Engineer: The surface this nanobody covers is mostly helical, with tyrosines and aliphatic side chains set among charged ones. It belongs to a Complex 1 LYR protein domain-containing protein from Euteleostomi.

Target sequence: MAASSRAQVLDLYRAMLRESKRFSAYNYRTYAVRRIRDAFRENKNVKDPVEIQTLVNKAKRDLGVIRRQA

Starting nanobody: QVQLVESGGGLVQPGGSLRLSCAASGFTFSKHSMTWVRQAPGKGPEWIATIDSNGNTDTDDSTKGRFTISRDNAKNTLYLQMTSLKPEDTALYYCAKDDLDIVGLPPPDPAYRGPGTQVTVSS

In silico complex, binder last:
């Protein structure tokens, strides 16, 4: 359960990176990519299952917004 | 309802200074990252700086050292202090609320932005 959720978070971060690289505004794209990497780094050690599920939900929402805008 | 209203723009000579303000309402200002964006005529939007809920800032390299983002959570107000202004800084400046929960940024076409305040740097 926890390992599966961590894999899901990682997959979502990878998808956010991939989609954000498609933004046409160069300086926004550069900043967004950096911010996504920093957010992943800040959250990589979260182990509480409730916190992990919260991260999954937030990442899914953010990915949807990024895809719509890319 | 989210509302953002910028002020403080105007005509200024090269080398001058301006302080832009962004009055916020309709959300818990202190819990959100805030961003300044500018757009010159005929150009795409340009991210300038972001300040997170803890007061940590990130400023684009082209304006770093000249522009400083800050916030006053008690007044629900975001600021941009601009110094050493150049003609290429001429643009519409607007603030935007974050809409990306993990990233803490508005998307490139933000749903939550103000109408902007014009800054014109000319002799």
């Amino acid at each position: 359960m926890a390992a599966s959720s961590r894999a899901q978070v990682l997959d979502l971060y990878r998808a956010m990176l991939r989609e954000s690289k498609r933004f046409s505004a160069y300086n926004y794209r550069t900043y967004a990519v950096r911010r996504i990497r920093d957010a992943f780094r800040e959250n990589k050690n979260v182990k509480d299952p409730v916190e992990i599920q919260t991260l999954v939900n937030k990442a899914k929402r953010d990915l949807g917004v990024i895809r719509r805008q890319a | 309802q989210v509302q953002l209203v910028e002020s403080g723009g105007g005509l200024v000579q090269p080398g001058g200074s301006l302080r832009l303000s962004c009055a916020a309402s309709g959300f818990t200002f202190s819990k959100h990252s805030m961003t300044w964006v500018r757009q010159a005529p005929g150009k795409g939007p340009e991210w300038i700086a972001t300040i997170d809920s803890n007061g940590n800032t990130d400023t684009d390299d082209s304006t770093k050292g000249r522009f400083t983002i800050s916030r006053d959570n008690a007044k629900n107000t975001l600021y941009l202090q601009m110094t050493s202004l150049k003609p290429e800084d001429t643009a519409l400046y607007y603030c935007a609320k974050d809409d990306l929960d993990i990233v803490g940024l508005p998307p490139p076409d933000p749903a939550y932005r103000g109408p902007g305040t014009q800054v014109t740097v000319s002799s």

How do they meet?

Analyst: Mainly through the binder's CDR3 loop, with help from CDR2 and framework residue Trp47. Numbering runs sequentially along each chain and follows no antibody scheme. All structures and binding outcomes here are computed, with no experiment behind them.

Engineer: The binder's Asp109, in CDR3, has a backbone hydrogen bond with the target's Gln69. What does Asp109→Ile do?

Analyst: Predicted binding is about the same, so the starting design stays. Ile109 keeps the bond and also rests against Gln69, which suggests that the acidic side chain is dispensable.

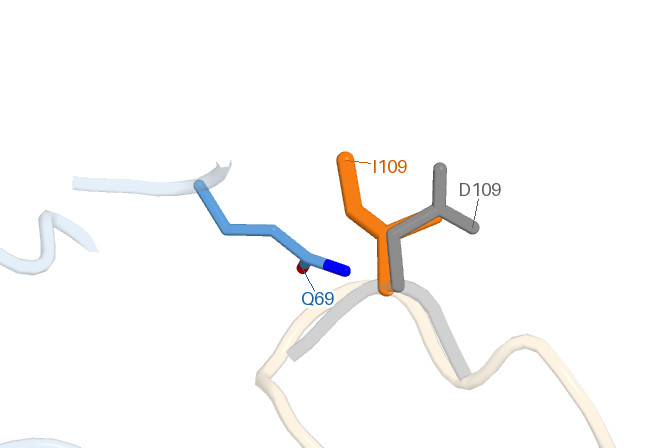
Asp109→Ile beside the target's Gln69, with the old side chain gray, the new one orange and target residues blue. The close-ups each come from a single predicted structure, whose polar contacts are dashed; the text follows the consensus of the predictions, so the two can differ.

Engineer: In the same loop, Asp101 touches the target's Lys58, forms a salt bridge with Arg61 and has a backbone hydrogen bond with Asp62, whose like charge lies close. How about Asp101→Lys?

Analyst: Predicted binding is weaker, and no reliable bound arrangement emerges. Lysine might suit Asp62, but it gives up the salt bridge and probably meets repulsion from Lys58 and Arg61.

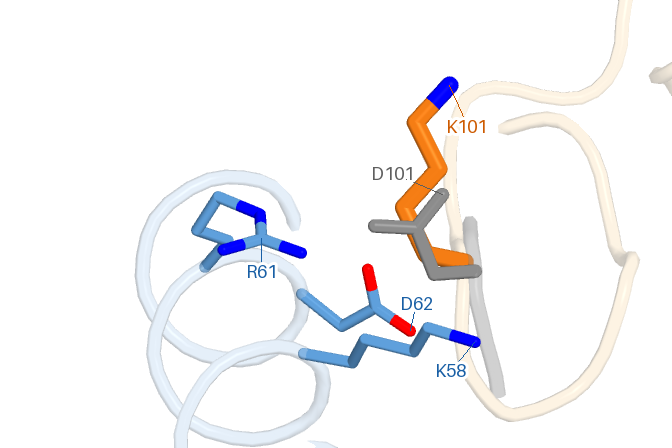
Asp101→Lys with the target's Lys58, Arg61 and Asp62.

Engineer: Asp58 in CDR2 lies against the target's Tyr31 and pairs with Arg34. What if Asp58→Tyr comes with Asp109→Thr, at the Gln69 contact?

Analyst: That design is predicted to bind more weakly, and its placement is uncertain. Losing the salt bridge to Arg34 is a plausible cause, though the two mutations cannot be separated.

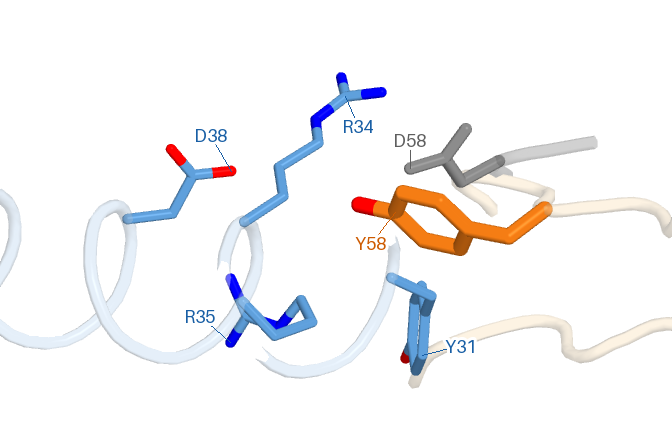
Asp58→Tyr with the target's Tyr31, Arg34, Arg35 and Asp38.

Engineer: In CDR3, Ile102 touches the target's Tyr13, Lys58, Ala59 and Asp62, while Leu105 covers its Tyr31, Ala32 and Arg35. What about Ile102→Asp with Leu105→Met?

Analyst: The pair weakens predicted binding and leaves no dependable model of the complex. Putting a charge where a hydrophobic side chain packs is probably costly, but the more flexible methionine may contribute too.

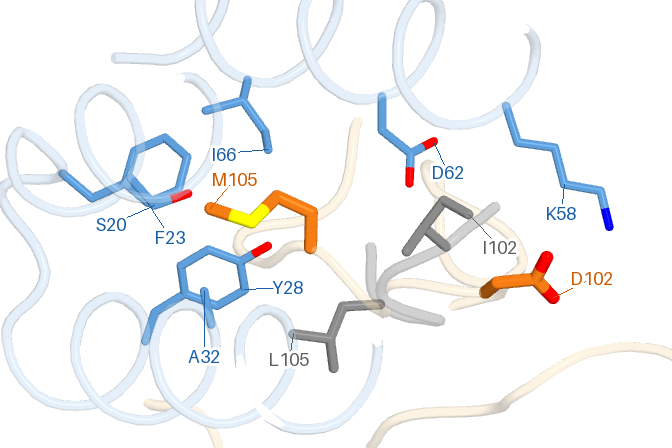
Ile102→Asp and Leu105→Met laid onto the earlier pose, with target residues including Tyr28, Ala32, Lys58 and Asp62.

Engineer: The binder's Leu100 sits against the target's Asp62, Val65 and Ile66. How does Leu100→Phe fare?

Analyst: Predicted binding is weaker, so the start remains the best design so far. The new contacts are uncertain. Both residues are hydrophobic, so the trouble may be fitting a broad, rigid ring against this helix.

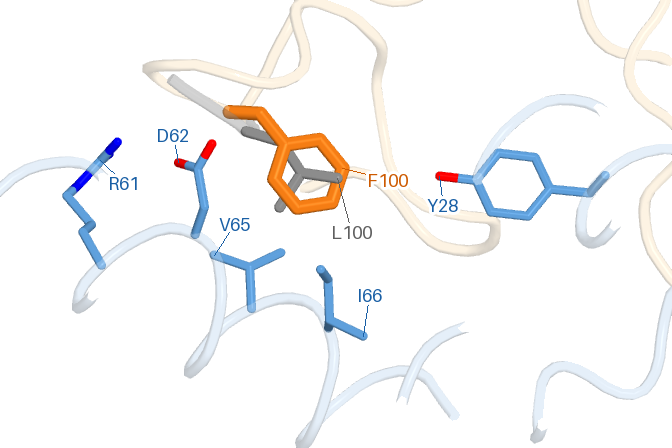
Leu100→Phe with target residues including Asp62, Val65 and Ile66.

Engineer: Asp52 in CDR2 has no steady target contact, and Asp101 still sits by the target's Lys58, Arg61 and Asp62. What happens with Asp52→Gln and Asp101→Gly?

Analyst: Predicted binding is stronger, and both mutations carry forward. Gln52 hydrogen-bonds to the target's Arg35, Gly101 only grazes Lys58 and Asp62, and the binder's Val103 now packs against Asp62. The new bond, relief of repulsion near Asp62, or both may outweigh the lost salt bridge.

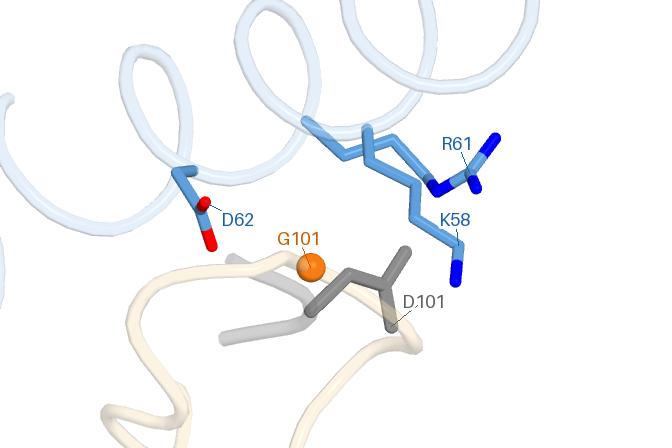
Asp101→Gly with the target's Lys58, Arg61 and Asp62.

Engineer: The binder's Val103 now contacts the target's Arg35, Ile36 and Asp62, with backbone hydrogen bonds to Arg35 and Asp62. Asp109 just brushes the target's Arg68. What of Val103→Leu plus Asp109→Pro?

Analyst: Together they give weaker predicted binding. Leu103 reaches the target's Met16 and trades the Arg35 backbone bond for one with Tyr31, while Pro109 makes no lasting contact. This design alone cannot show which mutation is responsible.

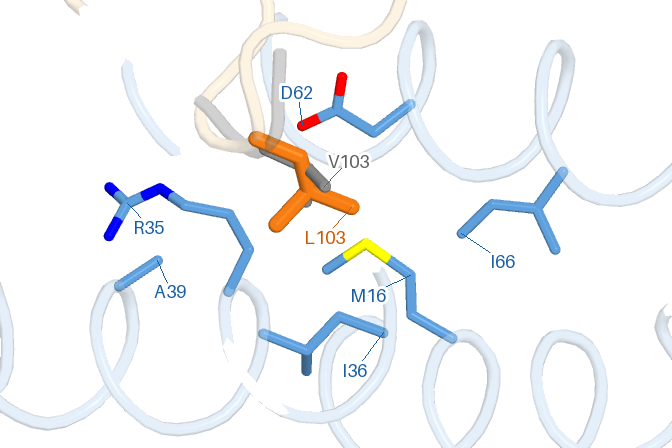
Val103→Leu with target residues including Met16, Arg35, Ile36 and Asp62.

Engineer: And Asp109→Pro alone, replacing that light touch on the target's Arg68?

Analyst: Predicted binding is again weaker than for the best design so far. Pro109 skims the target's Gln69, and framework Pro45 gains contact with the target's Tyr26. Proline may constrain the loop unfavorably, so the preceding loss need not come from Leu103.

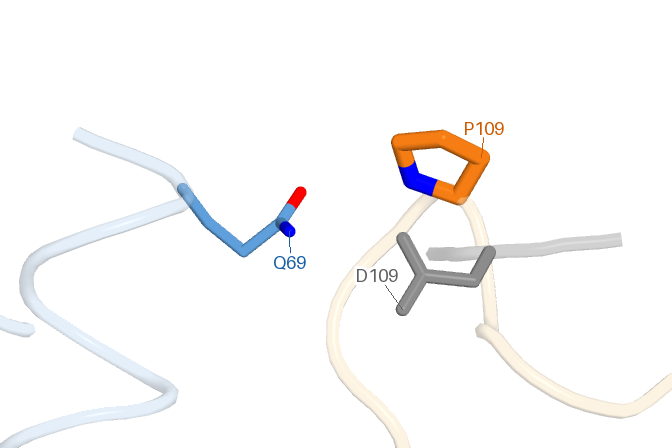
Asp109→Pro near the target's Gln69, with the old binder laid onto the new pose.

Engineer: Pro107, also in CDR3, leans on the target's Val65. What does Pro107→Ala give?

Analyst: Much stronger predicted binding, making this the best design so far. Ala107 packs against the target's Gln69. Elsewhere, the binder's Asp58 gains a backbone hydrogen bond with the target's Tyr31, while its Asp99 loses one with the target's Arg61. Removing the proline ring may let the loop, and with it the binder, settle better.

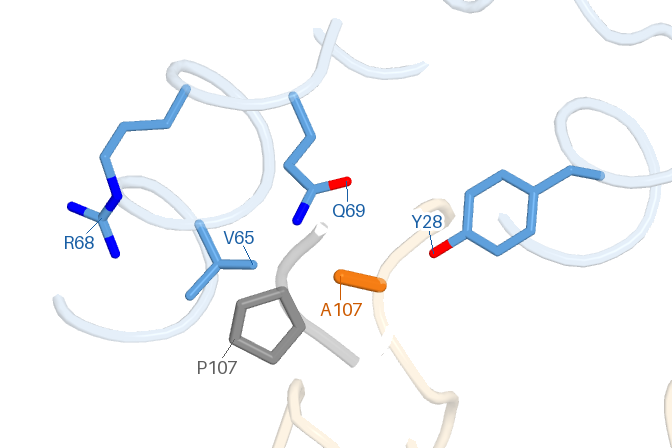
Pro107→Ala with the target's Tyr28, Val65, Arg68 and Gln69.

Engineer: With Ala107 kept, the binder's Leu105 still covers the target's Tyr31, Ala32 and Arg35. How about Leu105→Asn?

Analyst: Predicted binding is far weaker, with no trustworthy placement. Asparagine is close to leucine in size but polar, so this patch probably needs a hydrophobic partner.

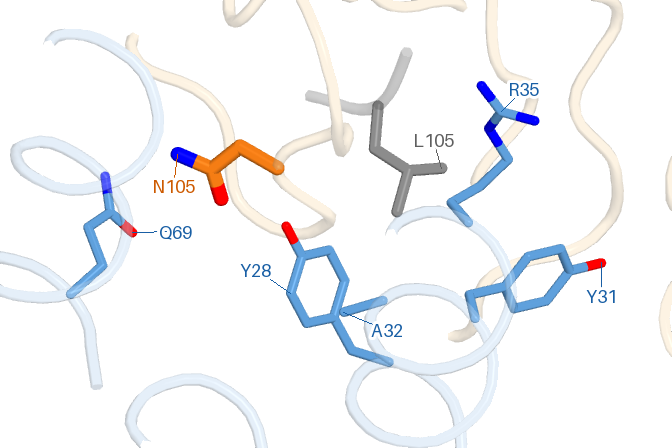
Leu105→Asn laid onto the earlier pose, with target residues including Tyr31, Ala32 and Arg35.

Engineer: In the best design so far, the binder's Gln52 lies against the target's Arg35. What does Gln52→Phe change?

Analyst: It weakens predicted binding. Phe52 still touches Arg35, and the binder's Ile102 gains a backbone bond to that arginine, but Val103 loses its packing against the target's Asp62. The bulkier ring may nudge CDR3 out of its preferred fit.

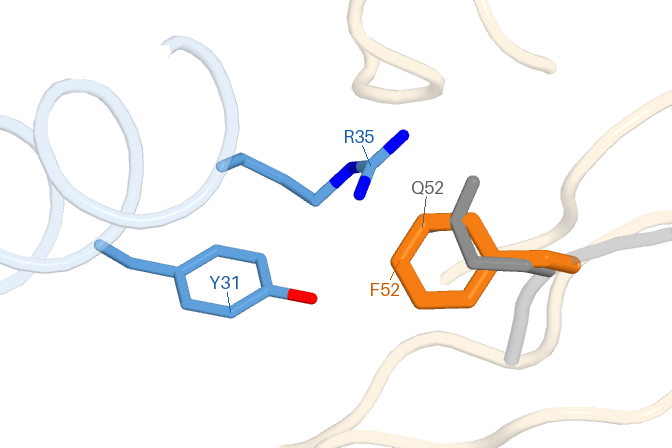
Gln52→Phe with the target's Tyr31 and Arg35.

Engineer: And Gln52→Glu, at that same contact with the target's Arg35?

Analyst: Predicted binding is much weaker, even though Glu52 forms a salt bridge with Arg35. The binder's Trp47 loses packing against the target's Asn27, and its Ile48 and Asp58 lose backbone bonds with the target's Tyr31. The charge pair seems to come at the expense of the neighboring framework and CDR2 contacts.

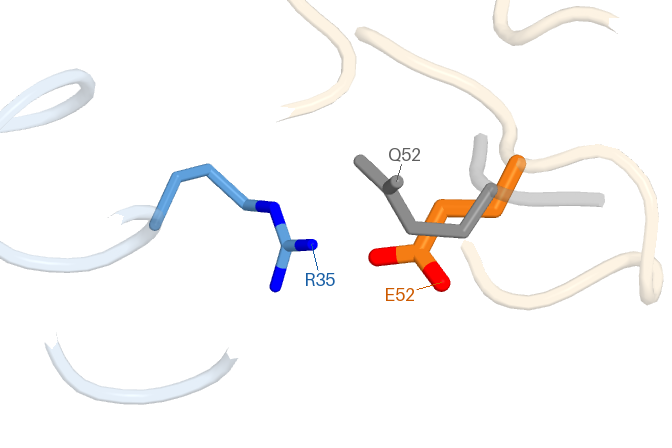
Gln52→Glu with the target's Arg35.

Engineer: Thr59 in CDR2 makes only glancing contact with the target's Tyr31. What about Thr59→Ile?

Analyst: Predicted binding is essentially unchanged, and Thr59 stays. Ile59 finds no steady partner, and the backbone bond between the binder's Asp58 and Tyr31 is lost. This side chain probably lies too far out to matter much.

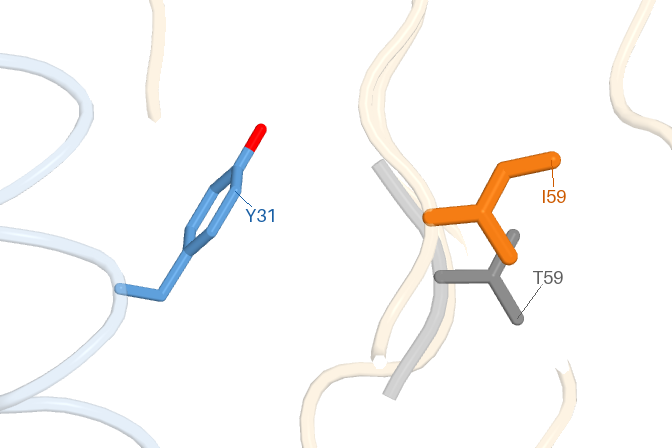
Thr59→Ile with the target's Tyr31.

Engineer: The binder's Gly101 and Asp109 now have backbone hydrogen bonds with the target's Asp62 and Gln69, respectively. How do Gly101→Arg and Asp109→Ser do together?

Analyst: Predicted binding becomes far weaker. Both bonds survive, and the binder's Asp99 gains contact with the target's Val65. However, Gln52 leaves the target's Arg35, and the binder's Ile48 and Asp58 lose their bonds to Tyr31. As with lysine earlier, a long positive side chain at 101 may be unwelcome, though serine's share is unknown.

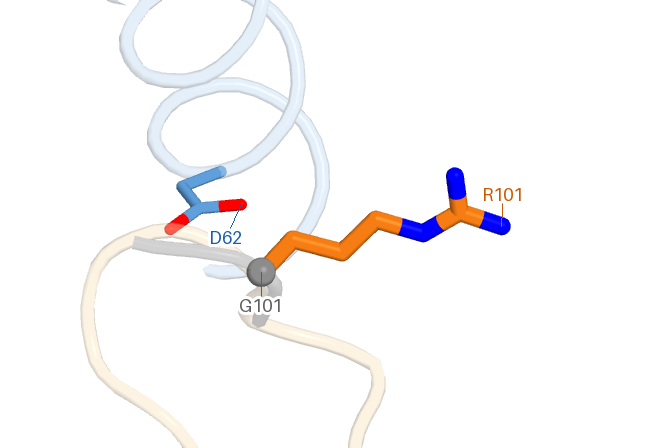
Gly101→Arg with the target's Asp62.

Engineer: The binder's Ile102 currently touches the target's Leu55 and Lys58, with a backbone bond to Asp62. What does Ile102→Tyr do?

Analyst: It strengthens predicted binding and gives the best design so far. Tyr102 keeps those contacts and adds the target's Ala39, Phe40 and Ala59, although the binder's Ala107 comes away from Gln69. The larger ring appears to fill a mostly hydrophobic space between two helices.

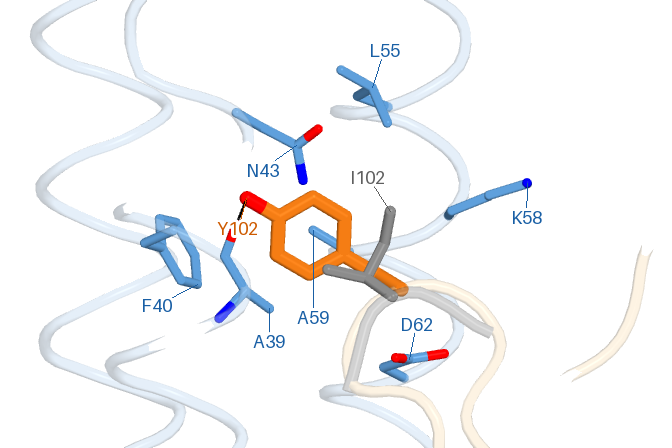
Ile102→Tyr with target residues including Ala39, Phe40, Leu55, Lys58 and Ala59.

Engineer: Suppose Tyr102→Ile takes that ring away again, along with Val103→Pro. The valine packs against the target's Arg35, Ile36 and Asp62 and has backbone bonds with Arg35 and Asp62.

Analyst: Predicted binding is far weaker, and the binder has no convincing position. Ile102 with Val103 does give a defined complex, so proline is the likely source of that disruption. It restricts the backbone and lacks an amide hydrogen to donate.

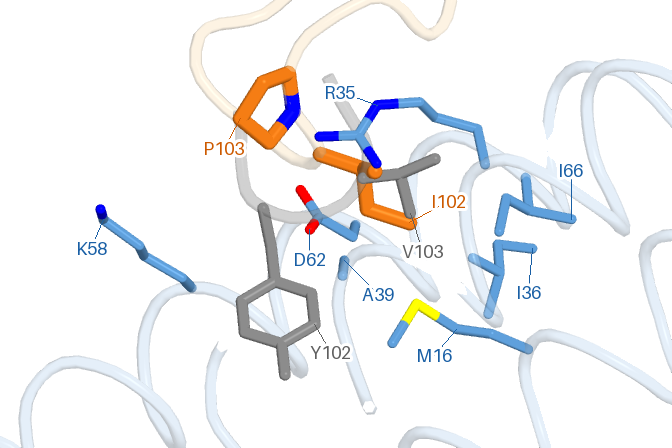
Tyr102→Ile and Val103→Pro with target residues including Arg35, Ile36, Lys58 and Asp62.

Engineer: What about Tyr102→Asp alone, where the ring meets the target's Ala39, Phe40, Leu55, Lys58 and Ala59?

Analyst: That design is expected to bind much more weakly, and the binder shifts. Asp102 hydrogen-bonds to the target's Asn43, has backbone bonds with Arg35 and Asp62, and touches Lys58, but sits near the negative Glu42. Some contacts form elsewhere, while CDR2 loses ones with the target's Tyr31, Arg35 and Glu42. Lost hydrophobic packing and charge repulsion probably outweigh the gains.

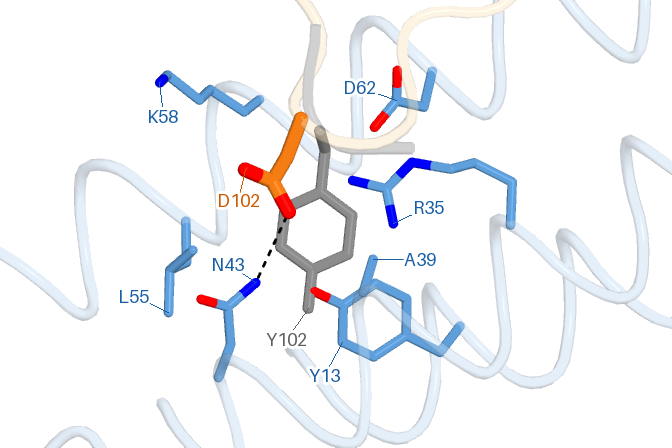
Tyr102→Asp with target residues including Arg35, Asn43, Lys58 and Asp62.

Engineer: Which design is best overall?

Analyst: The one carrying Asp52→Gln, Asp101→Gly, Ile102→Tyr and Pro107→Ala. Its predicted binding is far stronger than the starting design's, and its interface is modelled with confidence.

Its sequence: QVQLVESGGGLVQPGGSLRLSCAASGFTFSKHSMTWVRQAPGKGPEWIATIQSNGNTDTDDSTKGRFTISRDNAKNTLYLQMTSLKPEDTALYYCAKDDLGYVGLPAPDPAYRGPGTQVTVSS

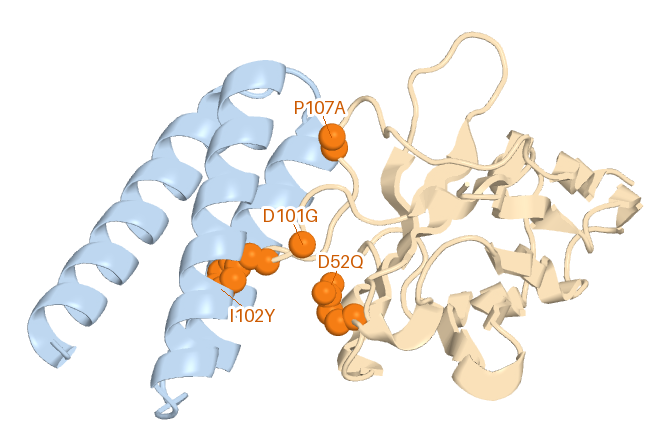
The whole final complex, with the target pale blue, the binder pale orange and side chains that differ from the start as orange spheres.

Engineer: So what does this target want from a binder?

Analyst: The predictions favor a CDR3 with well-fitted hydrophobic side chains. Leu100 meets the target's Val65 and Ile66, Tyr102 reaches its Phe40 and Leu55, Val103 sits on its Arg35 and Ile36, and Leu105 covers its Tyr31 and Ala32. Backbone hydrogen bonds from binder positions 101 to 103 converge on the target's Asp62. Alanine is favored over proline at 107, and glycine at 101 together with glutamine at 52.

Beside that loop, the binder's Trp47, Ile48 and Asp58 hold the target's Tyr31, with Asp58 also pairing with Arg34. Several of the designs with much weaker predicted binding lose contacts in this patch.

On the binder, the predictions argue against aspartate at 102, asparagine at 105, phenylalanine at 100 or 52, glutamate at 52 and proline at 109, and probably against positive charge at 101 and proline at 103. They favor hydrophobic packing that preserves the surrounding hydrogen bonds over an added salt bridge that disturbs them.